# A nanobody against a phage gp6-like head-tail connector protein

How does a binder cover a surface where acidic side chains lie among greasy ones? Carboxylates are costly to take out of water unless they receive a partner, while hydrocarbon is best buried against more hydrocarbon. A largely helical site on the target, a phage gp6-like head-tail connector protein, makes both demands at once.

Target sequence: MNEIIQDLLIDIPKASPNKLELLIKRAINQINNYLNKNFSESDSIKNFKYAIEQIVLDTYLYQQSKQYKDGIVRITEGERSIEYKSTSSTGRVIFTDEVKAMLPTPYVRLMG

Starting nanobody: EVQLVESGGGLVQAGGSLRLSCVASGITISNHRMAWYRQPPGNERDWVATIFRGRTFYADSVKGRFTVSRDNAKNTLYLQMNSLEPEDTATYYCWDRYNQIWGQGTLVTVSS

Predicted starting complex, target first:
């Protein structure tokens, strides 16, 4: 946890460590959902550090944008290819194709 | 004044190679998350490659053919593109994630 917060503070030095920890936990939840497998916090950080950092960075920068402050949640329209179909509930993060390229192929939970 | 300027695009035959450059001015990019994106004609801007702290990540469509690198002394990001295919035809943009800045783009056309 502490190491990944320090890495992120290089990119976003004005962010609070408490805010970053919240976003890291949200990023881990999104990755677990995408992979169809529940990794622990320590295993997630160990295995997916760069993906977690990218999600947190993208989400923090989006939350500082005028679009987010005006209540708009579709940041993929008119700027760049960020995944439009990300969750819209509490705990929402930016989850892009760039991040998916940092992750393994999702595990199959249904069908053989 | 922060600015990114891409160059090195042009017309090339399938199977050929090009090296794109992105020169940064007004900032030092050595520690930034830098990326290449491309926009094929009539399509959305797609992620191509990312470099951060000596780690590189690639879209599946370019993996093994493209190499992103950085020259800190020249404050320049590179994209070496080998084994070019017609599907690689696009305007290529560099992106500084920290500053949220795009370059102007450089056009790459791959003829069959």
């Amino acid at each position: 946890m502490n190491e990944i917060i320090q890495d992120l503070l290089i990119d976003i030095p004005k962010a609070s460590p408490n805010k970053l920890e919240l976003l890291i936990k949200r990023a881990i939840n999104q990755i677990n959902n995408y992979l169809n497998k529940n990794f622990s916090e320590s295993d997630s950080i160990k295995n997916f550090k760069y993906a977690i950092e990218q999600i947190v960075l993208d989400t923090y920068l989006y939350q500082q944008s005028k679009q987010y402050k005006d209540g708009i949640v579709r940041i993929t329209e008119g700027e760049r290819s960020i995944e439009y179909k990300s969750t819209s509930s509490t705990g929402r993060v930016i989850f892009t194709d760039e991040v998916k390229a940092m992750l393994p192929t999702p595990y199959v939970r249904l069908m053989g | 004044e922060v600015q990114l300027v891409e160059s090195g695009g042009g017309l090339v035959q399938a199977g050929g190679s090009l090296r794109l450059s992105c020169v940064a001015s007004g900032i030092t990019i050595s520690n930034h998350r830098m990326a290449w994106y491309r926009q094929p004609p009539g399509n959305e801007r797609d992620w191509v490659a990312t470099i951060f702290r000596g780690r590189t990540f690639y879209a599946d469509s370019v993996k093994g053919r493209f190499t992103v690198s950085r020259d800190n002394a020249k404050n320049t990001l590179y994209l070496q593109m080998n084994s070019l295919e017609p599907e690689d035809t696009a305007t290529y943009y560099c992106w500084d994630r920290y500053n949220q800045i795009w370059g102007q783009g450089t056009l790459v056309t791959v003829s069959s």

All structures and binding outcomes here come from computational prediction, and none has been measured in the laboratory. Residues are numbered sequentially along each chain, not by an antibody convention. Each trial makes one substitution in the best design so far and is judged against it.

## The charged contacts of CDR3 and CDR1

Q: In trial 1, Arg97Glu reverses a charge in the binder's CDR3. The arginine forms salt bridges with target Asp58 and Glu98 and lies against Gln54 and Leu57. How does the variant fare?

A: It ranks lower, and the starting design stays. The calculation cannot place the variant reliably, so there are no new contacts to read. A carboxylate facing the target's acids is probably repelled.

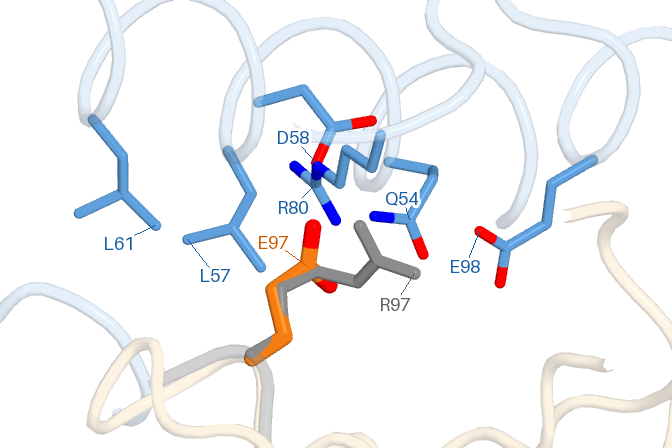
Arg97Glu laid onto the earlier pose, with the old side chain gray, the new one orange, and target residues including Asp58 and Glu98 blue. Each close-up shows one of several predicted models, with close polar atoms joined by dashes; the text goes by what most predictions agree on, which may be fewer bonds.

Q: Binder Arg33, in CDR1, pairs with target Asp11 and Glu53 and touches Leu57. What does Arg33Glu do in trial 2?

A: The variant is predicted to bind worse and is set aside. No dependable binding geometry emerges, plausibly because attraction to the neighboring acids has become repulsion.

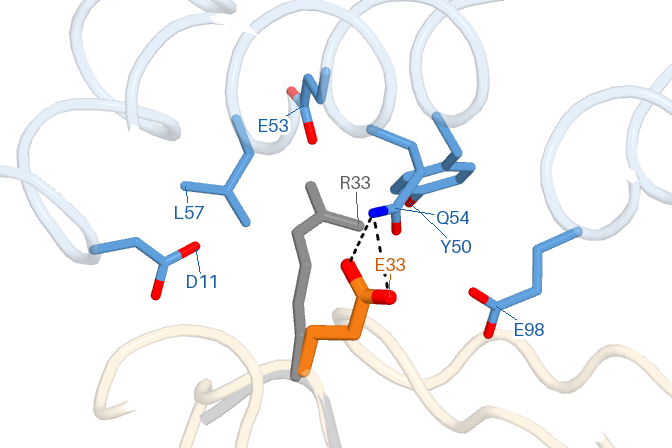
Arg33Glu, shown with target Asp11, Glu53 and Leu57.

## Along CDR2

Q: Trial 3 makes Phe52Val in the binder's CDR2, where the aromatic ring rests against target Asp11. What follows from a smaller, branched side chain?

A: The calculation favors it, and it becomes the best design so far. Valine contacts target Tyr50, and binder Arg53 gains a salt bridge to target Glu53. Meanwhile binder Arg33 leaves target Leu57, and binder Arg55 loses its hydrogen bond to target Tyr50. The smaller residue may let the loop settle closer while sparing an aspartate a nonpolar neighbor.

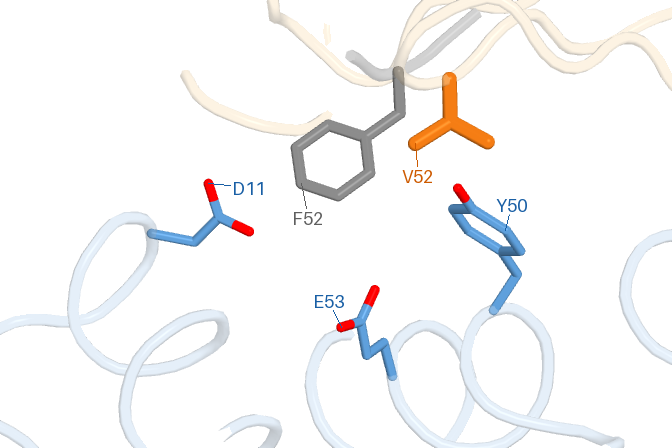
Phe52Val, shown with target Asp11, Tyr50 and Glu53.

Q: Binder Tyr58, also in CDR2, only grazes target Ala101. How does Tyr58Arg compare in trial 4?

A: It scores about the same and is not kept. Arginine likewise just brushes target Ala101, while binder Tyr98 picks up target Ile10. Positive charge seems to add little where it finds no partner.

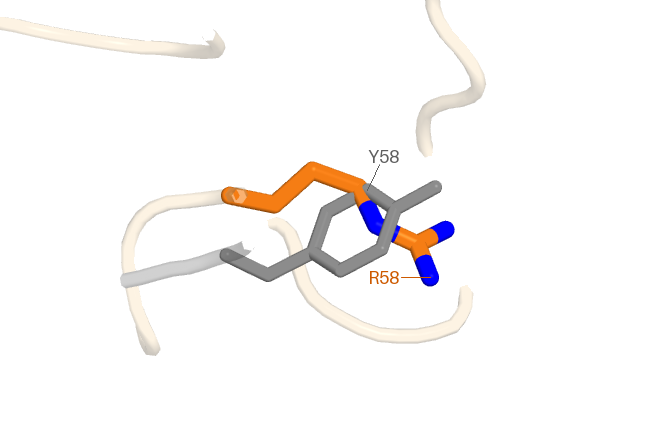
Tyr58Arg, with no target residue near enough to draw.

## CDR3 and CDR2 against the target's helices

Q: Trial 5 tries Arg97Leu. The binder's arginine now touches target Gln54 and bridges to Asp58 and Glu98, with the target's own Arg80 close by. What happens when hydrocarbon replaces the charge?

A: The variant ranks far higher, and leucine is carried forward. The nanobody shifts its position, and the leucine nestles against target Asp11, Leu57 and Leu61. Binder Arg33 regains target Leu57, while binder Tyr37, in the framework, meets target Lys69 and hydrogen-bonds to it. Burying the target's leucines and removing a like-charge encounter probably outweigh the lost salt bridges.

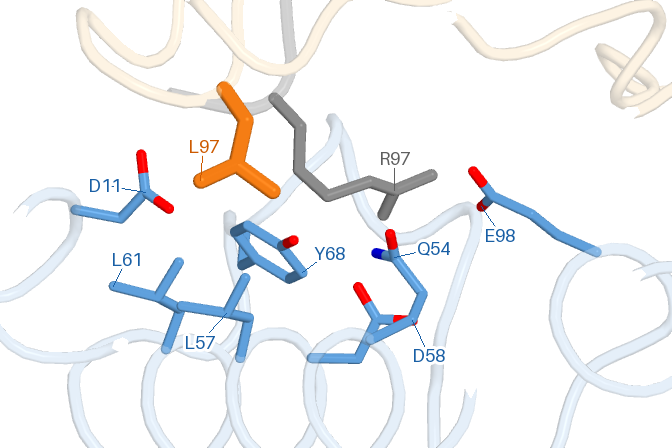
Arg97Leu among target Asp11, Leu57, Asp58, Leu61 and Glu98.

Q: Binder Val52 sits against target Tyr50. With the nanobody in its new position, what does Val52Phe do in trial 6?

A: It scores below the best design so far, so valine stays. Phenylalanine also reaches target Tyr50, but binder Arg53 loses its bridge to target Glu53, and binder Tyr37 no longer leans on target Lys69. This agrees with trial 3 and suggests that the ring's bulk disturbs the surrounding fit.

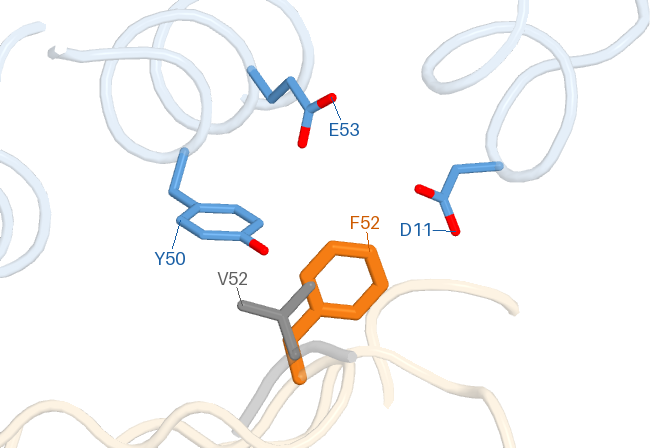
Val52Phe beside target Asp11, Tyr50 and Glu53.

Q: In trial 7, Leu97Trp enlarges the binder side chain that contacts target Asp11, Leu57 and Leu61. How is an indole received?

A: It is far inferior by the score and is dropped. Tryptophan lies against target Leu57, Asp58 and Leu61, but the nanobody moves, and binder Tyr37 loses its hold on target Lys69 and Ile72. The indole appears too large to fit while the framework remains seated.

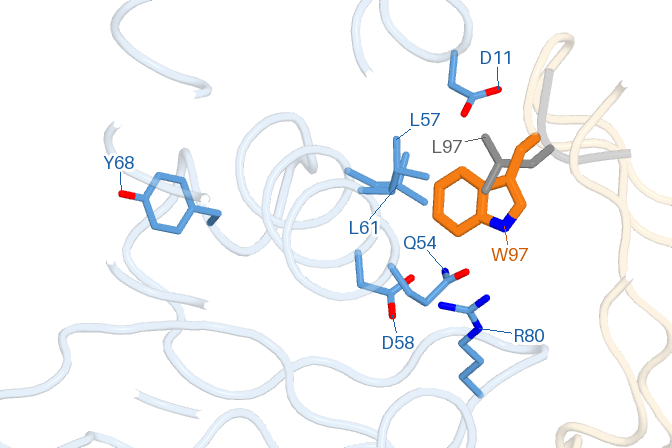
Leu97Trp, shown with target Leu57, Asp58 and Leu61.

Q: Binder Arg53, in CDR2, forms salt bridges with target Asp7 and Glu53, rests on Tyr50 and lies near the positive Lys49. What comes of Arg53Pro in trial 8?

A: The calculation strongly disfavors it, and arginine remains. Proline makes no lasting contact, and binder Tyr37 again parts from target Lys69 and Ile72. Lost charge pairing and a constrained loop backbone could both contribute, and this trial cannot separate them.

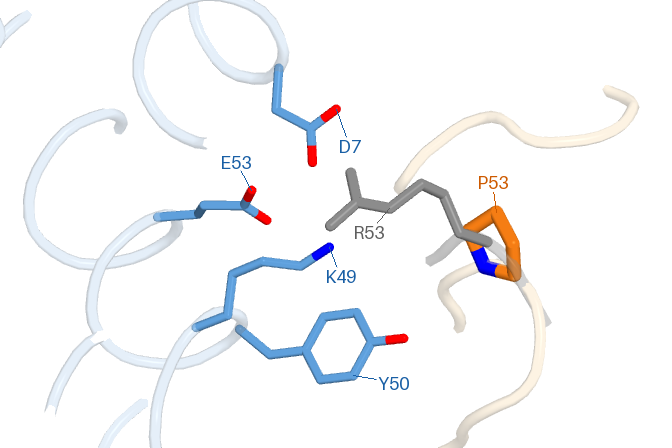
Arg53Pro near target Asp7, Lys49, Tyr50 and Glu53.

Q: Trial 9 makes Leu97Gln, putting an amide where the binder's leucine meets target Asp11, Leu57 and Leu61. How does a polar residue of similar size compare?

A: It is predicted to bind far worse and is discarded. The complex has no trustworthy arrangement. Taken with arginine, glutamate and tryptophan, the result suggests that this position needs both nonpolar character and moderate size.

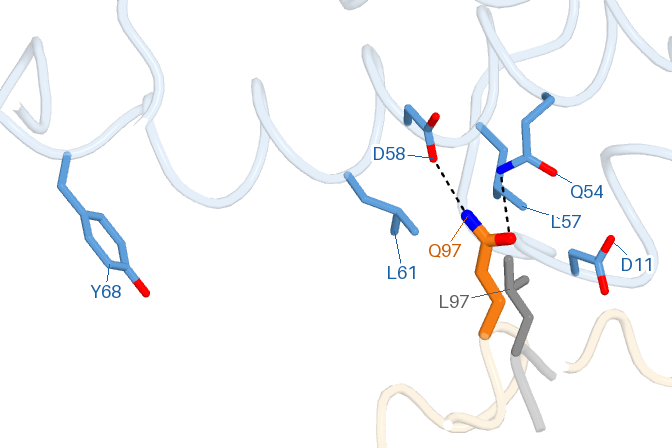
Leu97Gln, shown with target Asp11, Leu57 and Leu61.

## Around target Glu98, Tyr50 and Glu53

Q: Binder Thr50, in CDR2, hydrogen-bonds to target Glu98. In trial 10, Thr50Ala removes its hydroxyl and a methyl group. What is the effect?

A: The variant ranks far lower, so threonine is retained. The nanobody cannot be positioned with confidence. A likely explanation is that target Glu98, partly covered by binder Trp47, needs the hydroxyl in place of the water it gives up.

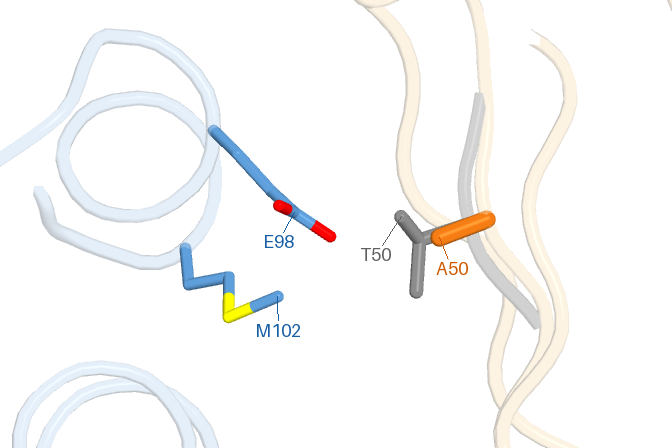
Thr50Ala laid onto the earlier pose, with target Glu98 and Met102.

Q: Trial 11 adds a hydroxyl through Phe57Tyr. This ring in the binder's CDR2 contacts target Tyr50 and Met102. Where does the variant rank?

A: It is roughly level, and phenylalanine stays. Tyrosine contacts target Ala101 and Met102, and binder Thr50 presses against target Glu98. Binder Tyr37 loses its packing with target Lys69, and binder Arg53 its bridge to target Glu53. The gains may offset the losses, although the result also cautions against blaming trial 6 on those same losses alone.

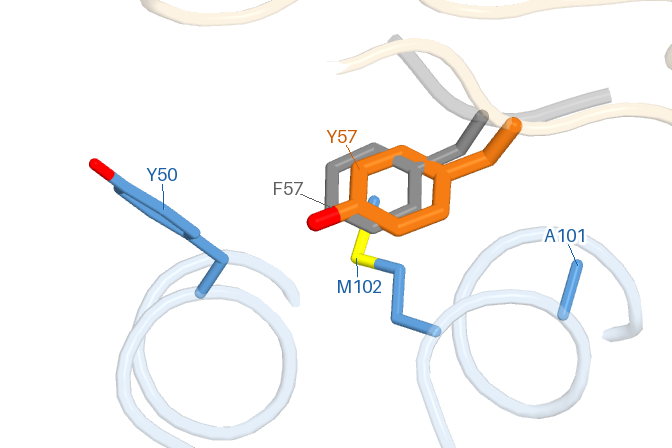
Phe57Tyr beside target Tyr50, Ala101 and Met102.

Q: Binder Arg33 now pairs with target Glu53, hydrogen-bonds to Gln54 and touches Leu57. What does Arg33Pro bring in trial 12?

A: It scores far below the best design so far and is not adopted. No reliable complex is found. Proline offers neither arginine's charge nor its hydrogen-bond donors, and it may also distort CDR1.

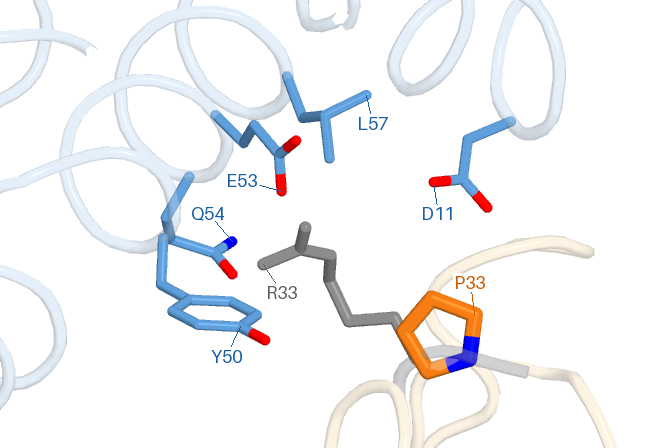
Arg33Pro laid onto the earlier pose, with target Glu53, Gln54 and Leu57.

Q: In trial 13, Phe57Ile swaps the binder's ring against target Tyr50 and Met102 for a branched aliphatic group. How do the two compare?

A: Isoleucine is strongly disfavored by the calculation and is left behind. It finds no steady partner, and the nanobody shifts. Binder Tyr37 loses its packing with target Lys69 and Ile72, and binder Arg45 its salt bridge to target Asp70. Since tyrosine is tolerated, the reach and flat face of an aromatic ring probably matter more than hydrophobicity alone.

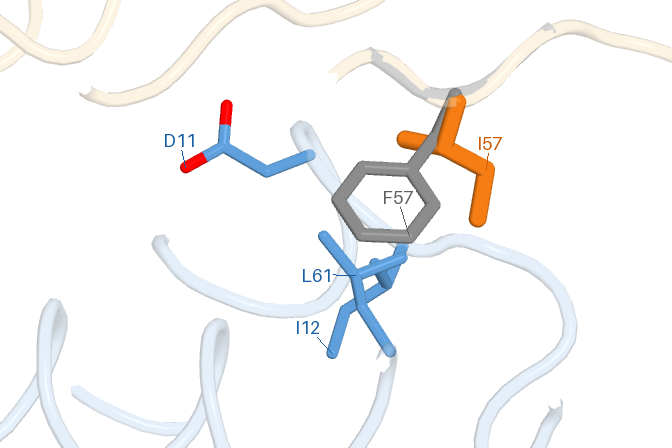
Phe57Ile, with the old binder laid onto the new pose and target Asp11, Ile12 and Leu61 drawn.

## From target Asp11 to Tyr50

Q: Binder Tyr98, in CDR3, lies against target Asp11. What results from Tyr98Arg in trial 14?

A: The variant is superior by the score and becomes the best design so far. Arginine forms a salt bridge with target Asp11, with no contact changes elsewhere. Unlike the arginine of trial 4, this one has a carboxylate within reach, which likely explains the gain.

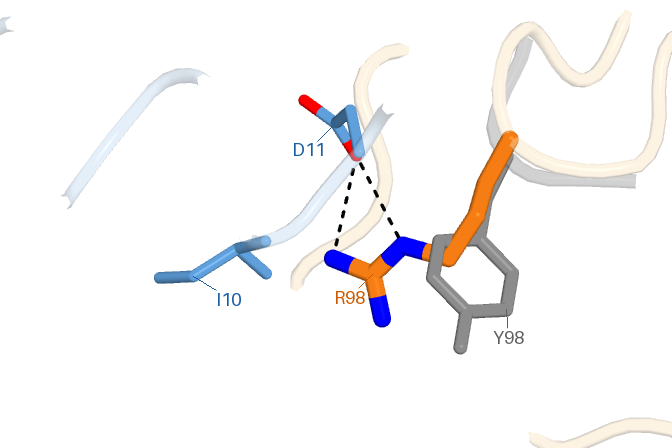
Tyr98Arg beside target Ile10 and Asp11.

Q: Trial 15 makes Arg33His. The binder's arginine bridges to target Glu53, hydrogen-bonds to Gln54 and runs along Gln54 and Leu57. How does an imidazole perform here?

A: Predicted binding is far worse, and arginine stays. Histidine keeps the hydrogen bond to target Gln54 but loses the salt bridge and the packing. Binder Arg53 gains a pairing with target Asp7, but binder Trp47 loses its hydrogen bond to target Glu98, and binder Trp102 lets go of target Lys69 and Asp70. Histidine is short and mostly neutral, so together with glutamate and proline it points to a need for length and positive charge.

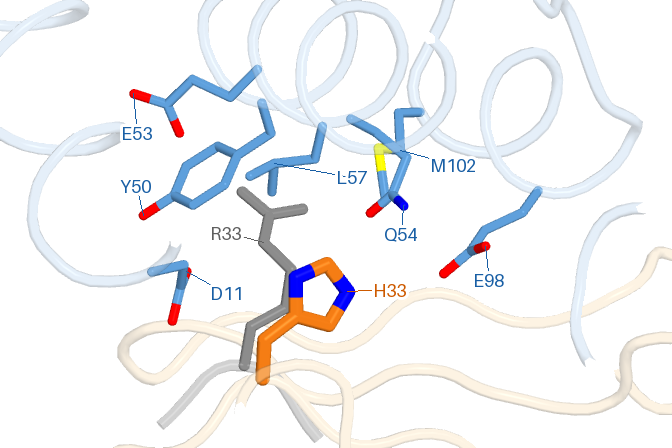
Arg33His, shown with target Glu53, Gln54 and Leu57.

Q: Binder Arg55, in CDR2, rests on target Tyr50. What happens in trial 16, when Arg55Met removes its charge?

A: The ranking is essentially unchanged, and the substitution is not carried forward. Methionine rests on the same tyrosine. The contact apparently comes from a long, flexible chain and owes little to charge.

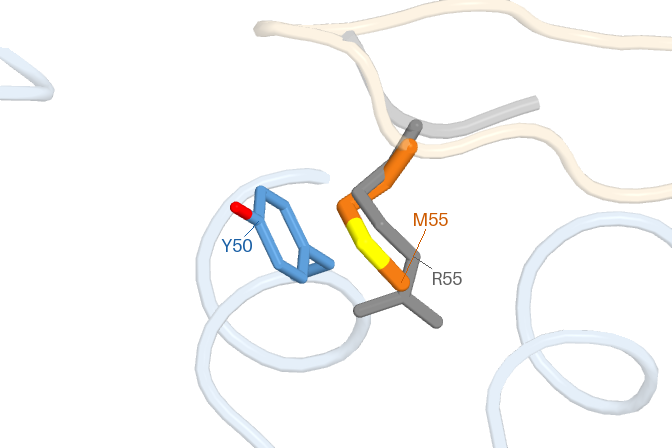
Arg55Met beside target Tyr50.

## The bases of CDR3 and CDR1

Q: Binder Trp95, in CDR3, lies against Tyr68 and Lys69 in a target loop. How does Trp95Arg fare in trial 17?

A: It ranks far lower, so tryptophan is kept. Arginine holds no stable contact, and the binding geometry changes. Binder Tyr37 loses its hydrogen bond to target Lys69, and both it and binder Arg45 leave target Ile72. The broad indole probably supports this loop, whereas a cation is a poor neighbor for lysine.

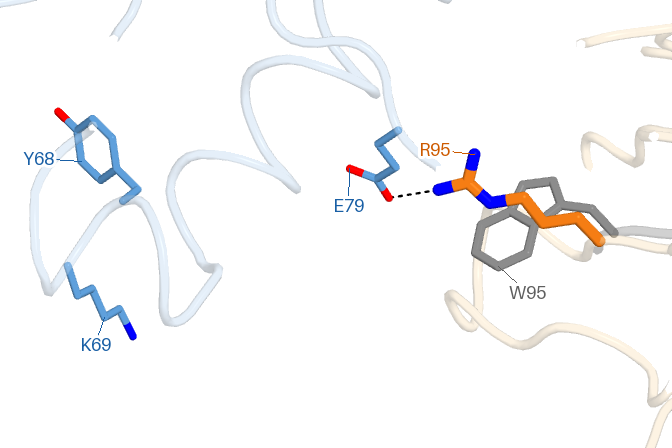
Trp95Arg, shown with target Tyr68, Lys69 and Glu79.

Q: Binder Ala35, in CDR1, has no consistent contact with the target. What does the added bulk of Ala35Ile do in trial 18?

A: The calculation disfavors it, and alanine remains. Isoleucine only skims target Glu98, and binder Trp47 loses its hydrogen bond to that residue. The larger group may crowd the carboxylate without offering it a polar partner.

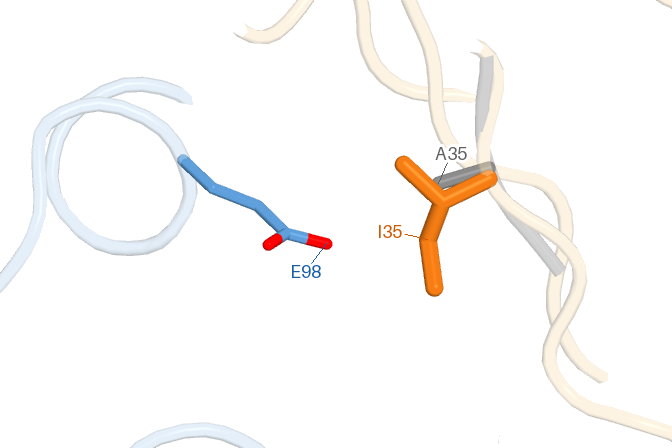
Ala35Ile near target Glu98.

## The interface as a whole

The best design overall carries Phe52Val, Arg97Leu and Tyr98Arg. It ranks far higher than the start, and its interface is predicted with confidence.

Final nanobody: EVQLVESGGGLVQAGGSLRLSCVASGITISNHRMAWYRQPPGNERDWVATIVRGRTFYADSVKGRFTVSRDNAKNTLYLQMNSLEPEDTATYYCWDLRNQIWGQGTLVTVSS

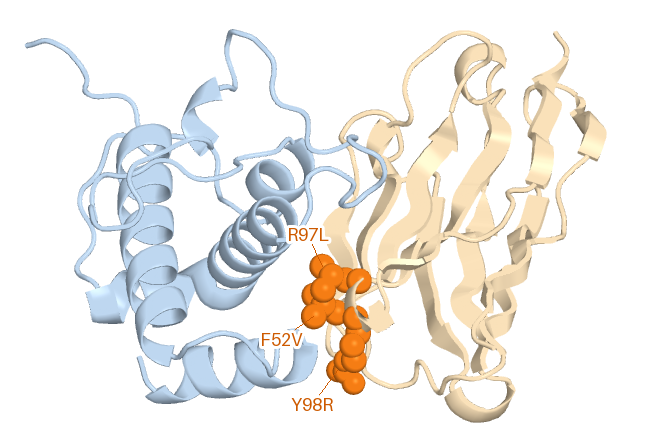
The whole final complex, with the target pale blue, the binder pale orange, and the side chains that differ from the start as orange spheres.

The predictions favor positive charge where it meets a particular acid: binder Arg33 and Arg53 at target Glu53, and binder Arg98 at target Asp11. Charge makes little difference at binder positions 55 and 58. At binder position 97, a medium-sized hydrophobe against target Leu57 and Leu61 is preferred even to a salt-bridging arginine.

They also favor aromatic faces, with phenylalanine or tyrosine at binder position 57 against target Met102, and tryptophan at binder position 95 against target Tyr68 and Lys69. The binder's framework residues Tyr37, Glu44, Arg45 and Trp102 engage the same target loop, although no substitution tests them directly. Target Glu98 is best served by hydrogen bonds from binder Thr50 and Trp47.

On the binder, the predictions argue against added bulk at positions 35 and 52, an oversized or polar residue at 97, proline at 53, and a shorter neutral or acidic residue at 33. They likewise disfavor giving up the threonine at 50 or the rings at 57 and 95.